User: The target is a DUF2693 domain-containing protein: MATNFKNQMRELMKQAWMLVKVYGFSMADAMKQAWQVLKLKAALKKGVVKFFYQKLNGEIRCTWGTLKEDLIPETKGTERKKNDSLITYYDNEKAAFRSFKIANLIKVG
The starting design is a helical minibinder: EDLVEMIEEFLDYIAASNDLKSLRGFKKILKQMYKMVVEAIEELSEEDEDDDDGDEAEEIKADLKEFKKELKRILKRVDKIEAKMEKKLKLLQ

Modelled complex:
């Protein structure tokens, strides 16, 4: 926890800038959004998390997802995926991975 | 790459835009960061009492204490910028 704090804050700042530059968020909204993303990523590694995001068609999805190692299929997580604008999670109900844009995250919990 | 520089660059942008709402939102986040760094330092102090890895933990703790000092300095800078923005808004009515 303490040893990764500064790395997490660097990621936070990078994502906030991306939200401003690419998605046109205000500075205030970008920081709020990046903070929620940070919290969601941490929670997903610990277990199954309830969260809400907006789908591309405008509808809101409420889902329970996880990235905890013992709850997901093993092999695919070791491949390098380079997309800082997306969150990938394992959908427990569908038994499949899903991704969504960090810009579309609405709420955690 | 340097977290303090990244934070101050973001603050510089807000200050240049004269956006008081964004400044106050950023201030909240910086206060949350400050709280988190305090908690992280406390966590390391508990571990150091029992552990052979004392030198590594001391280096991490010192780095976090330096960041804590920088956040405190940045929060004071935010207060000064906020005061200037509030004065400008009063003059413009």
């Amino acid at each position: 926890m303490a040893t990764n704090f500064k790395n997490q804050m660097r990621e936070l700042m990078k994502q906030a800038w991306m939200l401003v530059k690419v998605y046109g968020f205000s500075m205030a909204d970008a920081m709020k959004q990046a903070w929620q993303v940070l919290k969601l990523k941490a929670a997903l590694k610990k277990g199954v998390v309830k969260f809400f995001y907006q789908k591309l068609n405008g509808e809101i999805r409420c889902t329970w997802g996880t990235l905890k190692e013992d709850l997901i299929p093993e092999t695919k997580g070791t491949e390098r995926k380079k997309n800082d604008s997306l969150i990938t999670y394992y959908d427990n109900e569908k038994a499949a991975f899903r991704s969504f844009k960090i810009a579309n995250l609405i709420k955690v919990g | 790459e340097d977290l303090v520089e990244m934070i101050e660059e973001f603050l510089d942008y807000i200050a240049a835009s004269n956006d008081l709402k964004s400044l106050r939102g950023f201030k909240k986040i910086l206060k949350q960061m400050y709280k988190m760094v305090v908690e992280a330092i406390e966590e390391l102090s508990e571990e150091d009492e029992d552990d052979d890895d004392g030198d590594e933990a001391e280096e991490i703790k010192a780095d976090l204490k330096e960041f804590k000092k920088e956040l405190k300095r940045i929060l004071k800078r935010v207060d000064k910028i906020e005061a200037k923005m509030e004065k400008k808004l009063k003059l413009l009515q």
Where do they meet?

Advisor: On a mostly helical target surface, where Phe5, Met9, Met13, Trp17, Met27, Met31 and Trp35 form a hydrophobic patch bordered by Lys6, Arg10 and Lys32. All structures and binding effects here are predictions and may be mistaken.

User: The starting design is our template. Binder Phe26 touches target Met13 and Met31, Ile29 touches Met31 and Trp35, and Glu43 grazes Met1 and Ala2. Which way would glutamine, leucine and glutamine in their respective places move predicted binding?

Advisor: Downward, with no reliable placement. Polar glutamine may suit the methionines poorly, though the swaps aren't separable.

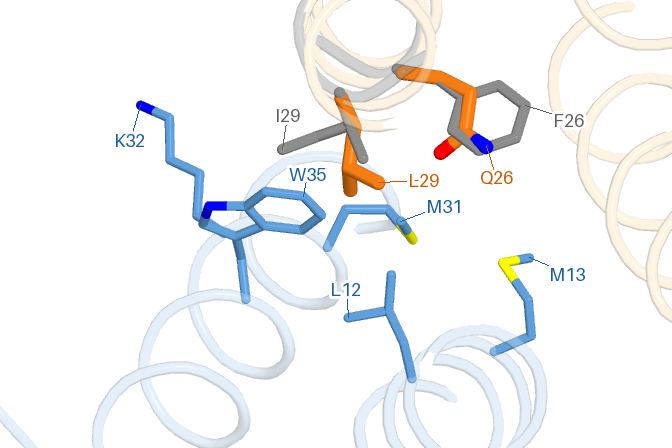
Gln26 and Leu29, overlaid on the earlier pose near target Met13, Met31 and Trp35, with old side chains gray, new orange and target blue. Here and below, any dashes link polar atoms that lie close in one sampled model; the discussion ignores those that don't recur across predictions.

User: Tyr13 meets target Trp17 and Met27; Ala40 meets Ala2. Do phenylalanine in place of Tyr13 and methionine in place of Ala40 give a firmer predicted hold?

Advisor: No, a looser one, and the pose is uncertain. Methionine might crowd Ala40's spot.

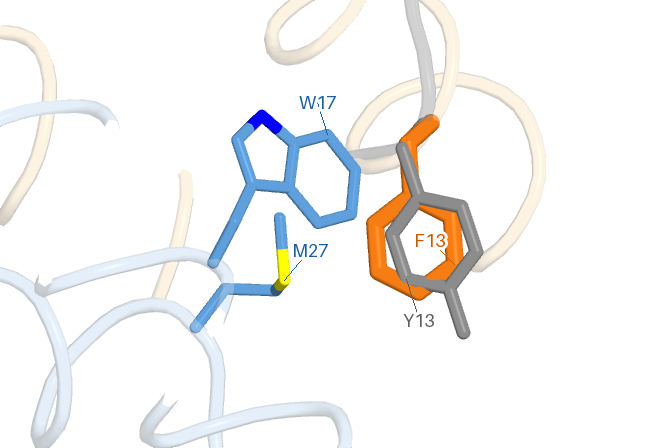
Phe13, overlaid on the earlier pose near target Trp17 and Met27.

User: Leu3 lies against target Lys6, Met9 and Arg10, and Phe67 against Phe5. How does modelled binding shift with glutamate and tryptophan, respectively?

Advisor: It shifts downward, without a dependable pose. Despite the positive charges nearby, position 3 may need hydrophobic contact with the stems of those side chains.

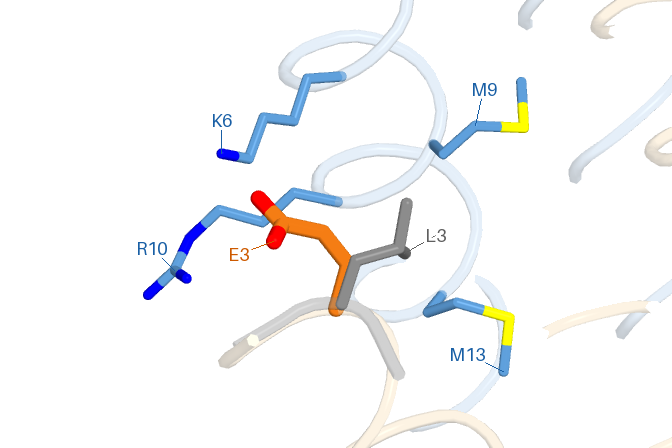
Glu3 near target Lys6, Met9 and Arg10.

User: Glu9 touches target Trp17; Phe10 nestles among Met13, Ala16, Trp17, Met27 and Met31. Where would asparagine for Glu9, histidine for Phe10 and tryptophan for Phe26 move predicted binding?

Advisor: Down, with no clear placement. Histidine may be too polar for that pocket, or tryptophan too bulky at 26.

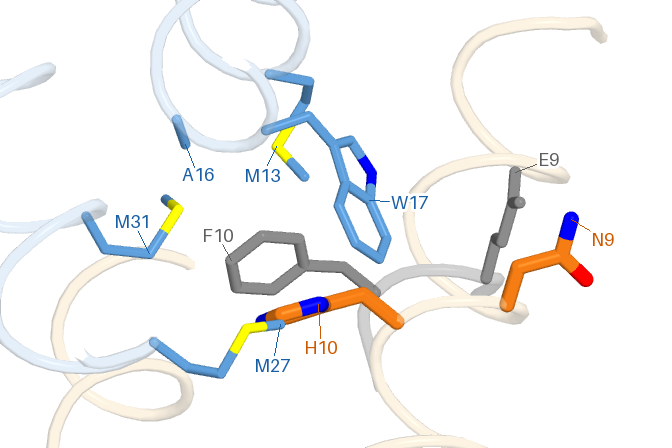
His10 and Asn9, overlaid on the earlier pose near target Met13, Trp17 and Met27.

User: Gln32 contacts target Trp35, and Met33 contacts Met9. Is the target predicted to bind more firmly with tryptophan for Phe10, glutamate for Gln32 and phenylalanine for Met33?

Advisor: No, less firmly, and the arrangement is unresolved. The larger rings may not fit.

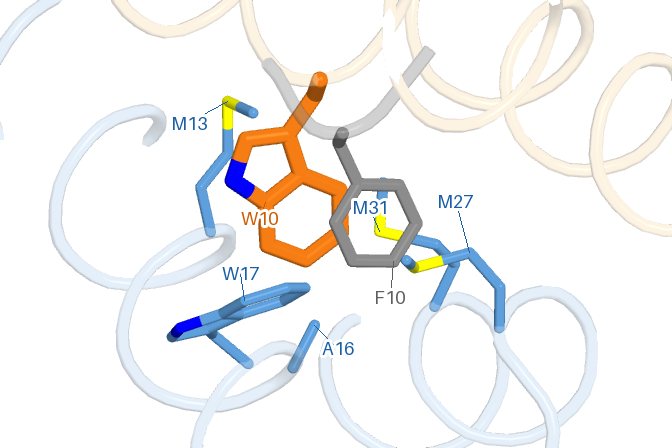
Trp10 near target Met13, Trp17 and Met31.

User: How does computed binding shift with phenylalanine in place of Ile29, by target Met31 and Trp35, and alanine in place of Phe67, by Phe5?

Advisor: Downward, with the pose in doubt. Alanine probably leaves Phe5 less covered, and the new ring could crowd Trp35.

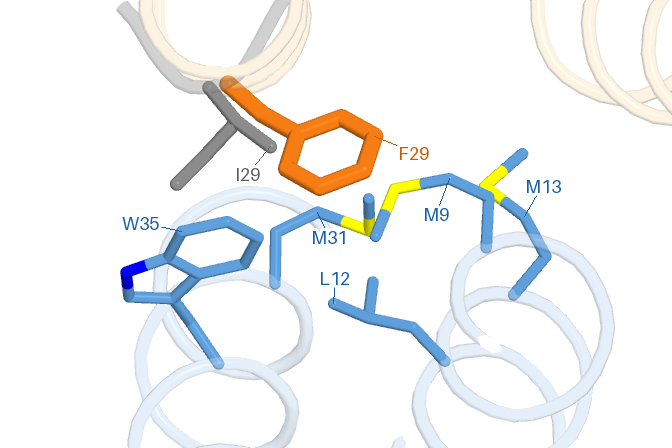
Phe29 near target Met31 and Trp35.

User: Neither Gly25 nor Lys90 consistently touches the target. Which way would valine and alanine in their respective places move predicted binding?

Advisor: Sharply upward; this candidate becomes the template. Val25 rests against target Ala28 and Lys32, Phe10 gains Val20, and Ala90 makes no lasting contact. Valine plausibly fills a gap and stiffens the helix, though it isn't tested alone.

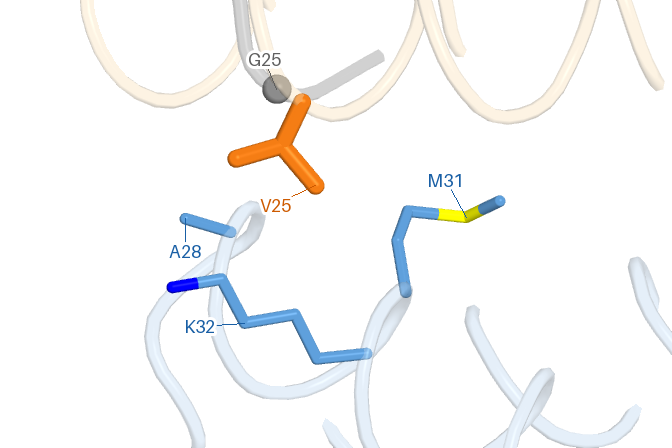
Val25 near target Ala28, Met31 and Lys32.

User: Ser17 brushes target Met27. Do phenylalanine there and glutamine in place of Leu3, by Lys6, Met9 and Arg10, tighten the predicted hold?

Advisor: No, it is much looser, with no credible pose. Losing leucine's hydrophobic contact could matter, as could the added bulk.

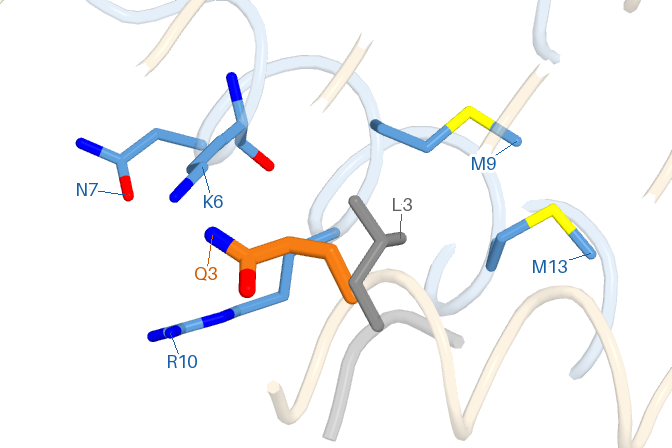
Gln3 near target Lys6, Met9 and Arg10.

User: Ile14 touches target Met27, and Glu43 skims Met1 and Ala2. How does modelled binding shift with methionine at both positions?

Advisor: It falls. Met14 still meets Met27, while Met43 finds no stable partner. Val25 gains target Met31 and Glu1 a backbone hydrogen bond to Arg10, but Ile7 loses Met13, Phe10 loses Val20 and Ala40 loses Ala2. The binder may sit less snugly.

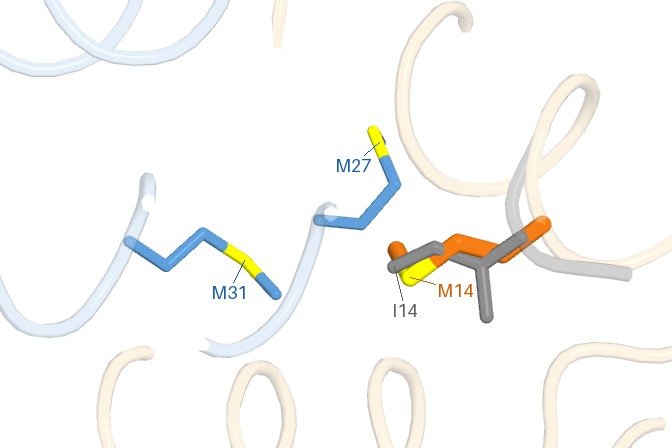
Met14 near target Met27 and Met31.

User: Asp19, in a loop, contacts target Met27. Where would asparagine there, with phenylalanine in place of Ile29, move predicted binding?

Advisor: Far downward, without a trustworthy pose. Both candidates carrying Phe29 lose ground, hinting at limited room beside target Met31 and Trp35.

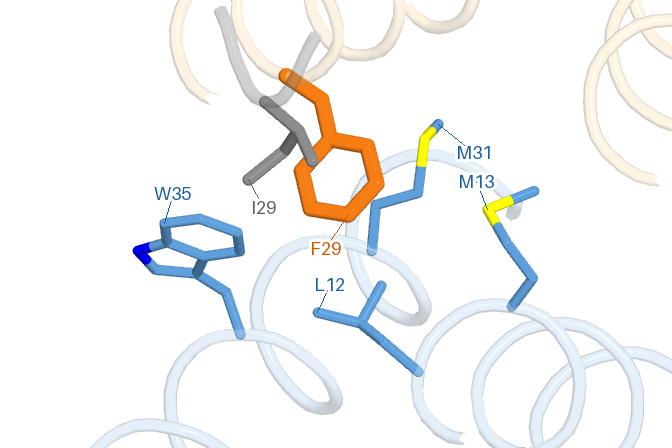
Phe29 near target Met13, Met31 and Trp35.

User: Are glutamine in place of Leu3 and methionine in place of Ile29 expected to hold the target more firmly?

Advisor: No, far less firmly, and placement is uncertain. Leu3 may need to stay hydrophobic, and position 29 may favor isoleucine's branched shape; neither changes alone.

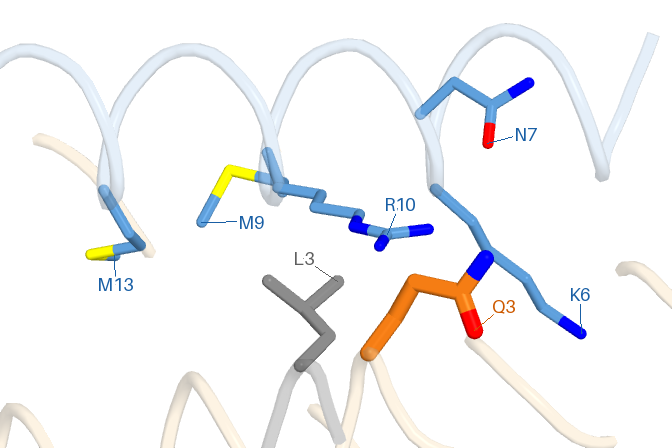
Gln3 near target Lys6, Asn7 and Arg10.

User: How does computed binding shift with tyrosine in place of the pocket's Phe10 and asparagine in place of Ala40, by target Ala2?

Advisor: Strongly upward, giving a new template. Tyr10 keeps the pocket contacts except Val20 and hydrogen-bonds to target Met27's backbone. Asn40 grazes Met1, Ala2 and Phe5, and Glu1 gains a backbone hydrogen bond to Arg10. Tyrosine may help by anchoring its ring, but either swap could be responsible.

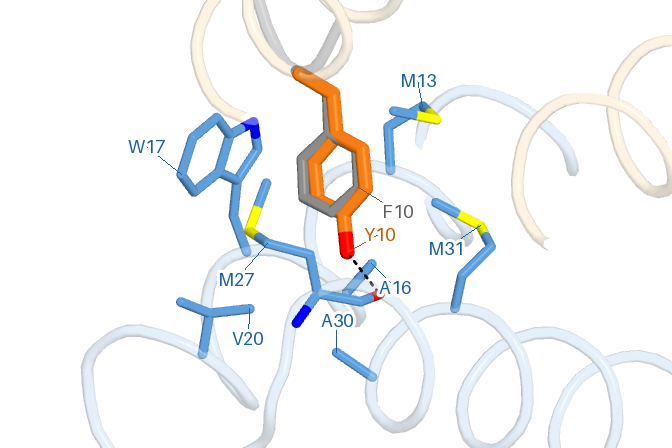
Tyr10 near target Met13, Trp17, Met27 and Met31.

User: Lys21 lightly touches target Ala28. Which way would phenylalanine there and threonine in place of Tyr10 move predicted binding?

Advisor: Downward. Phe21 settles against Ala28. Thr10 keeps target Met13, Trp17 and Met27 and hydrogen-bonds to Trp17, but loses Ala16, Met31 and the backbone bond. Ile7 also loses Met13, and Met36 loses Trp35. Threonine probably underfills the pocket.

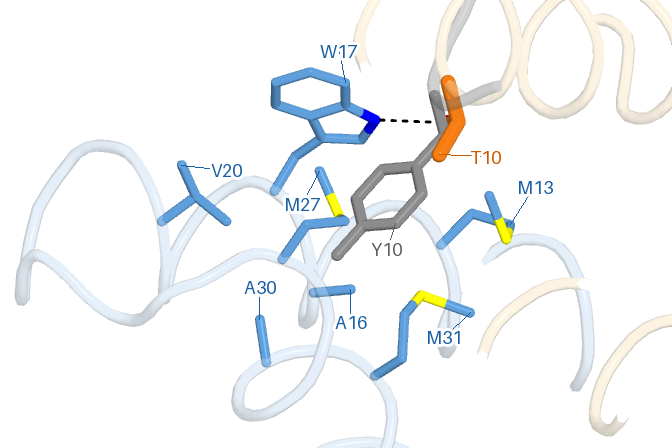
Thr10 near target Met13, Trp17 and Met27.

User: Ile14 touches target Met27, and Leu44 skims Ala2. Do valine for Tyr10, tyrosine for Ile14 and methionine for Leu44 give firmer modelled binding?

Advisor: No, much weaker, with no settled pose. Valine may also be too small for the pocket, though its companions could contribute.

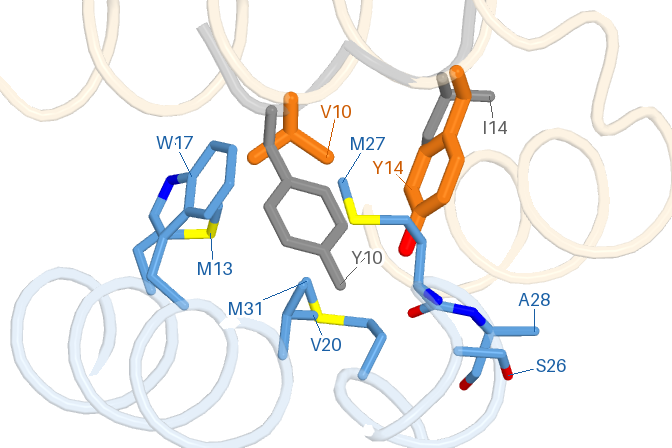
Val10 and Tyr14, overlaid on the earlier pose near target Trp17 and Met27.

User: How does predicted binding shift with phenylalanine in place of Tyr10 and alanine in place of Tyr13, which now touches target Trp17?

Advisor: It hardly shifts, so the template stays. Phe10 keeps the pocket contacts without the hydrogen bond, and Ala13 still reaches Trp17. That suggests the ring at 10 matters more than its hydroxyl, unless the swaps offset each other.

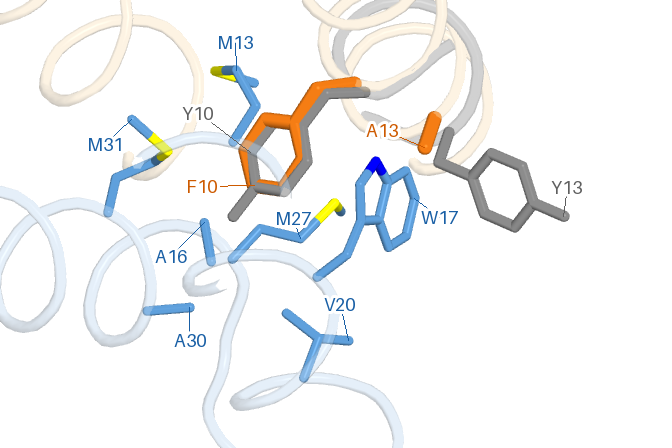
Phe10 and Ala13 near target Trp17, Met27 and Met31.

User: Glu1's backbone hydrogen-bonds to target Arg10, Val37 touches Phe5, and Glu49 has no regular partner. Where would glutamine, leucine and alanine in their respective places move predicted binding?

Advisor: Upward, making this the template. Gln1 keeps the bond, Leu37 still meets Phe5, and Ala49 stays out of contact. These unchanged contacts don't explain the gain.

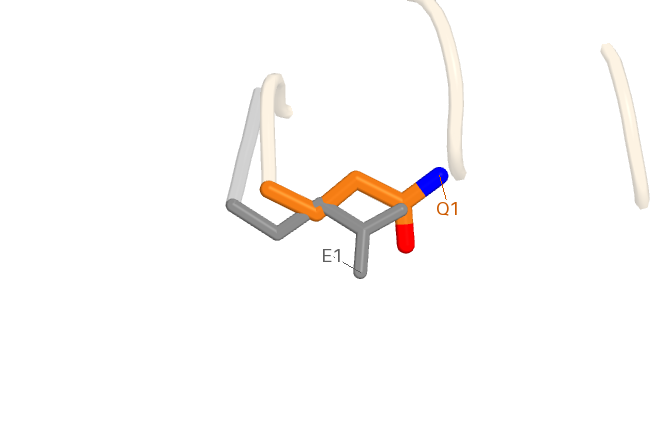
The swap of Glu1 to Gln1, with no target residue near enough to draw.

User: Which design comes out best?

Advisor: That candidate, carrying Gln1, Tyr10, Val25, Leu37, Asn40, Ala49 and Ala90. It has a confidently modelled interface and is predicted to bind far better than the start: QDLVEMIEEYLDYIAASNDLKSLRVFKKILKQMYKMLVENIEELSEEDADDDDGDEAEEIKADLKEFKKELKRILKRVDKIEAKMEKKLALLQ

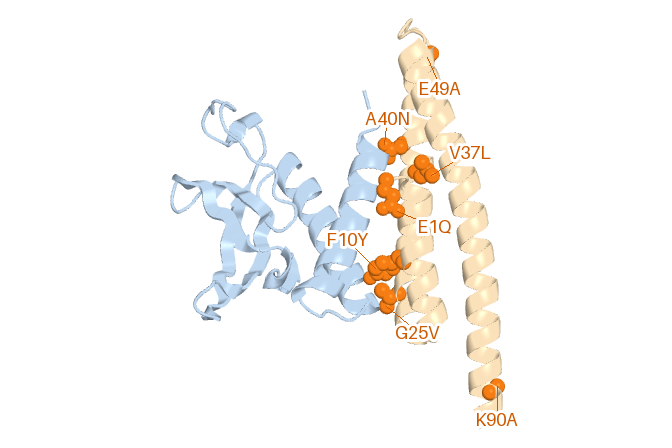
The final complex, with target pale blue, binder pale orange and changed side chains as orange spheres.

User: What does this target want from a binder?

Advisor: The predictions favor broad hydrophobic coverage, with tyrosine or phenylalanine at binder position 10 in the pocket around target Met13, Trp17, Met27 and Met31. Binder Val25 covers target Ala28 and Lys32; Phe26 and Ile29 cover Met31 and its neighbors; Leu3 and Met6 lie along Arg10; and Met33, Met36, Leu37 and Phe67 surround Phe5. Polar support comes from binder Ser22 bonding to target Ala28's backbone and Asp63 forming a salt bridge with Lys6.

They disfavor small residues, histidine or tryptophan at 10, polar residues at 3, and replacing Phe26, Ile29 or Phe67. Every candidate combines swaps, so each preference remains an inference.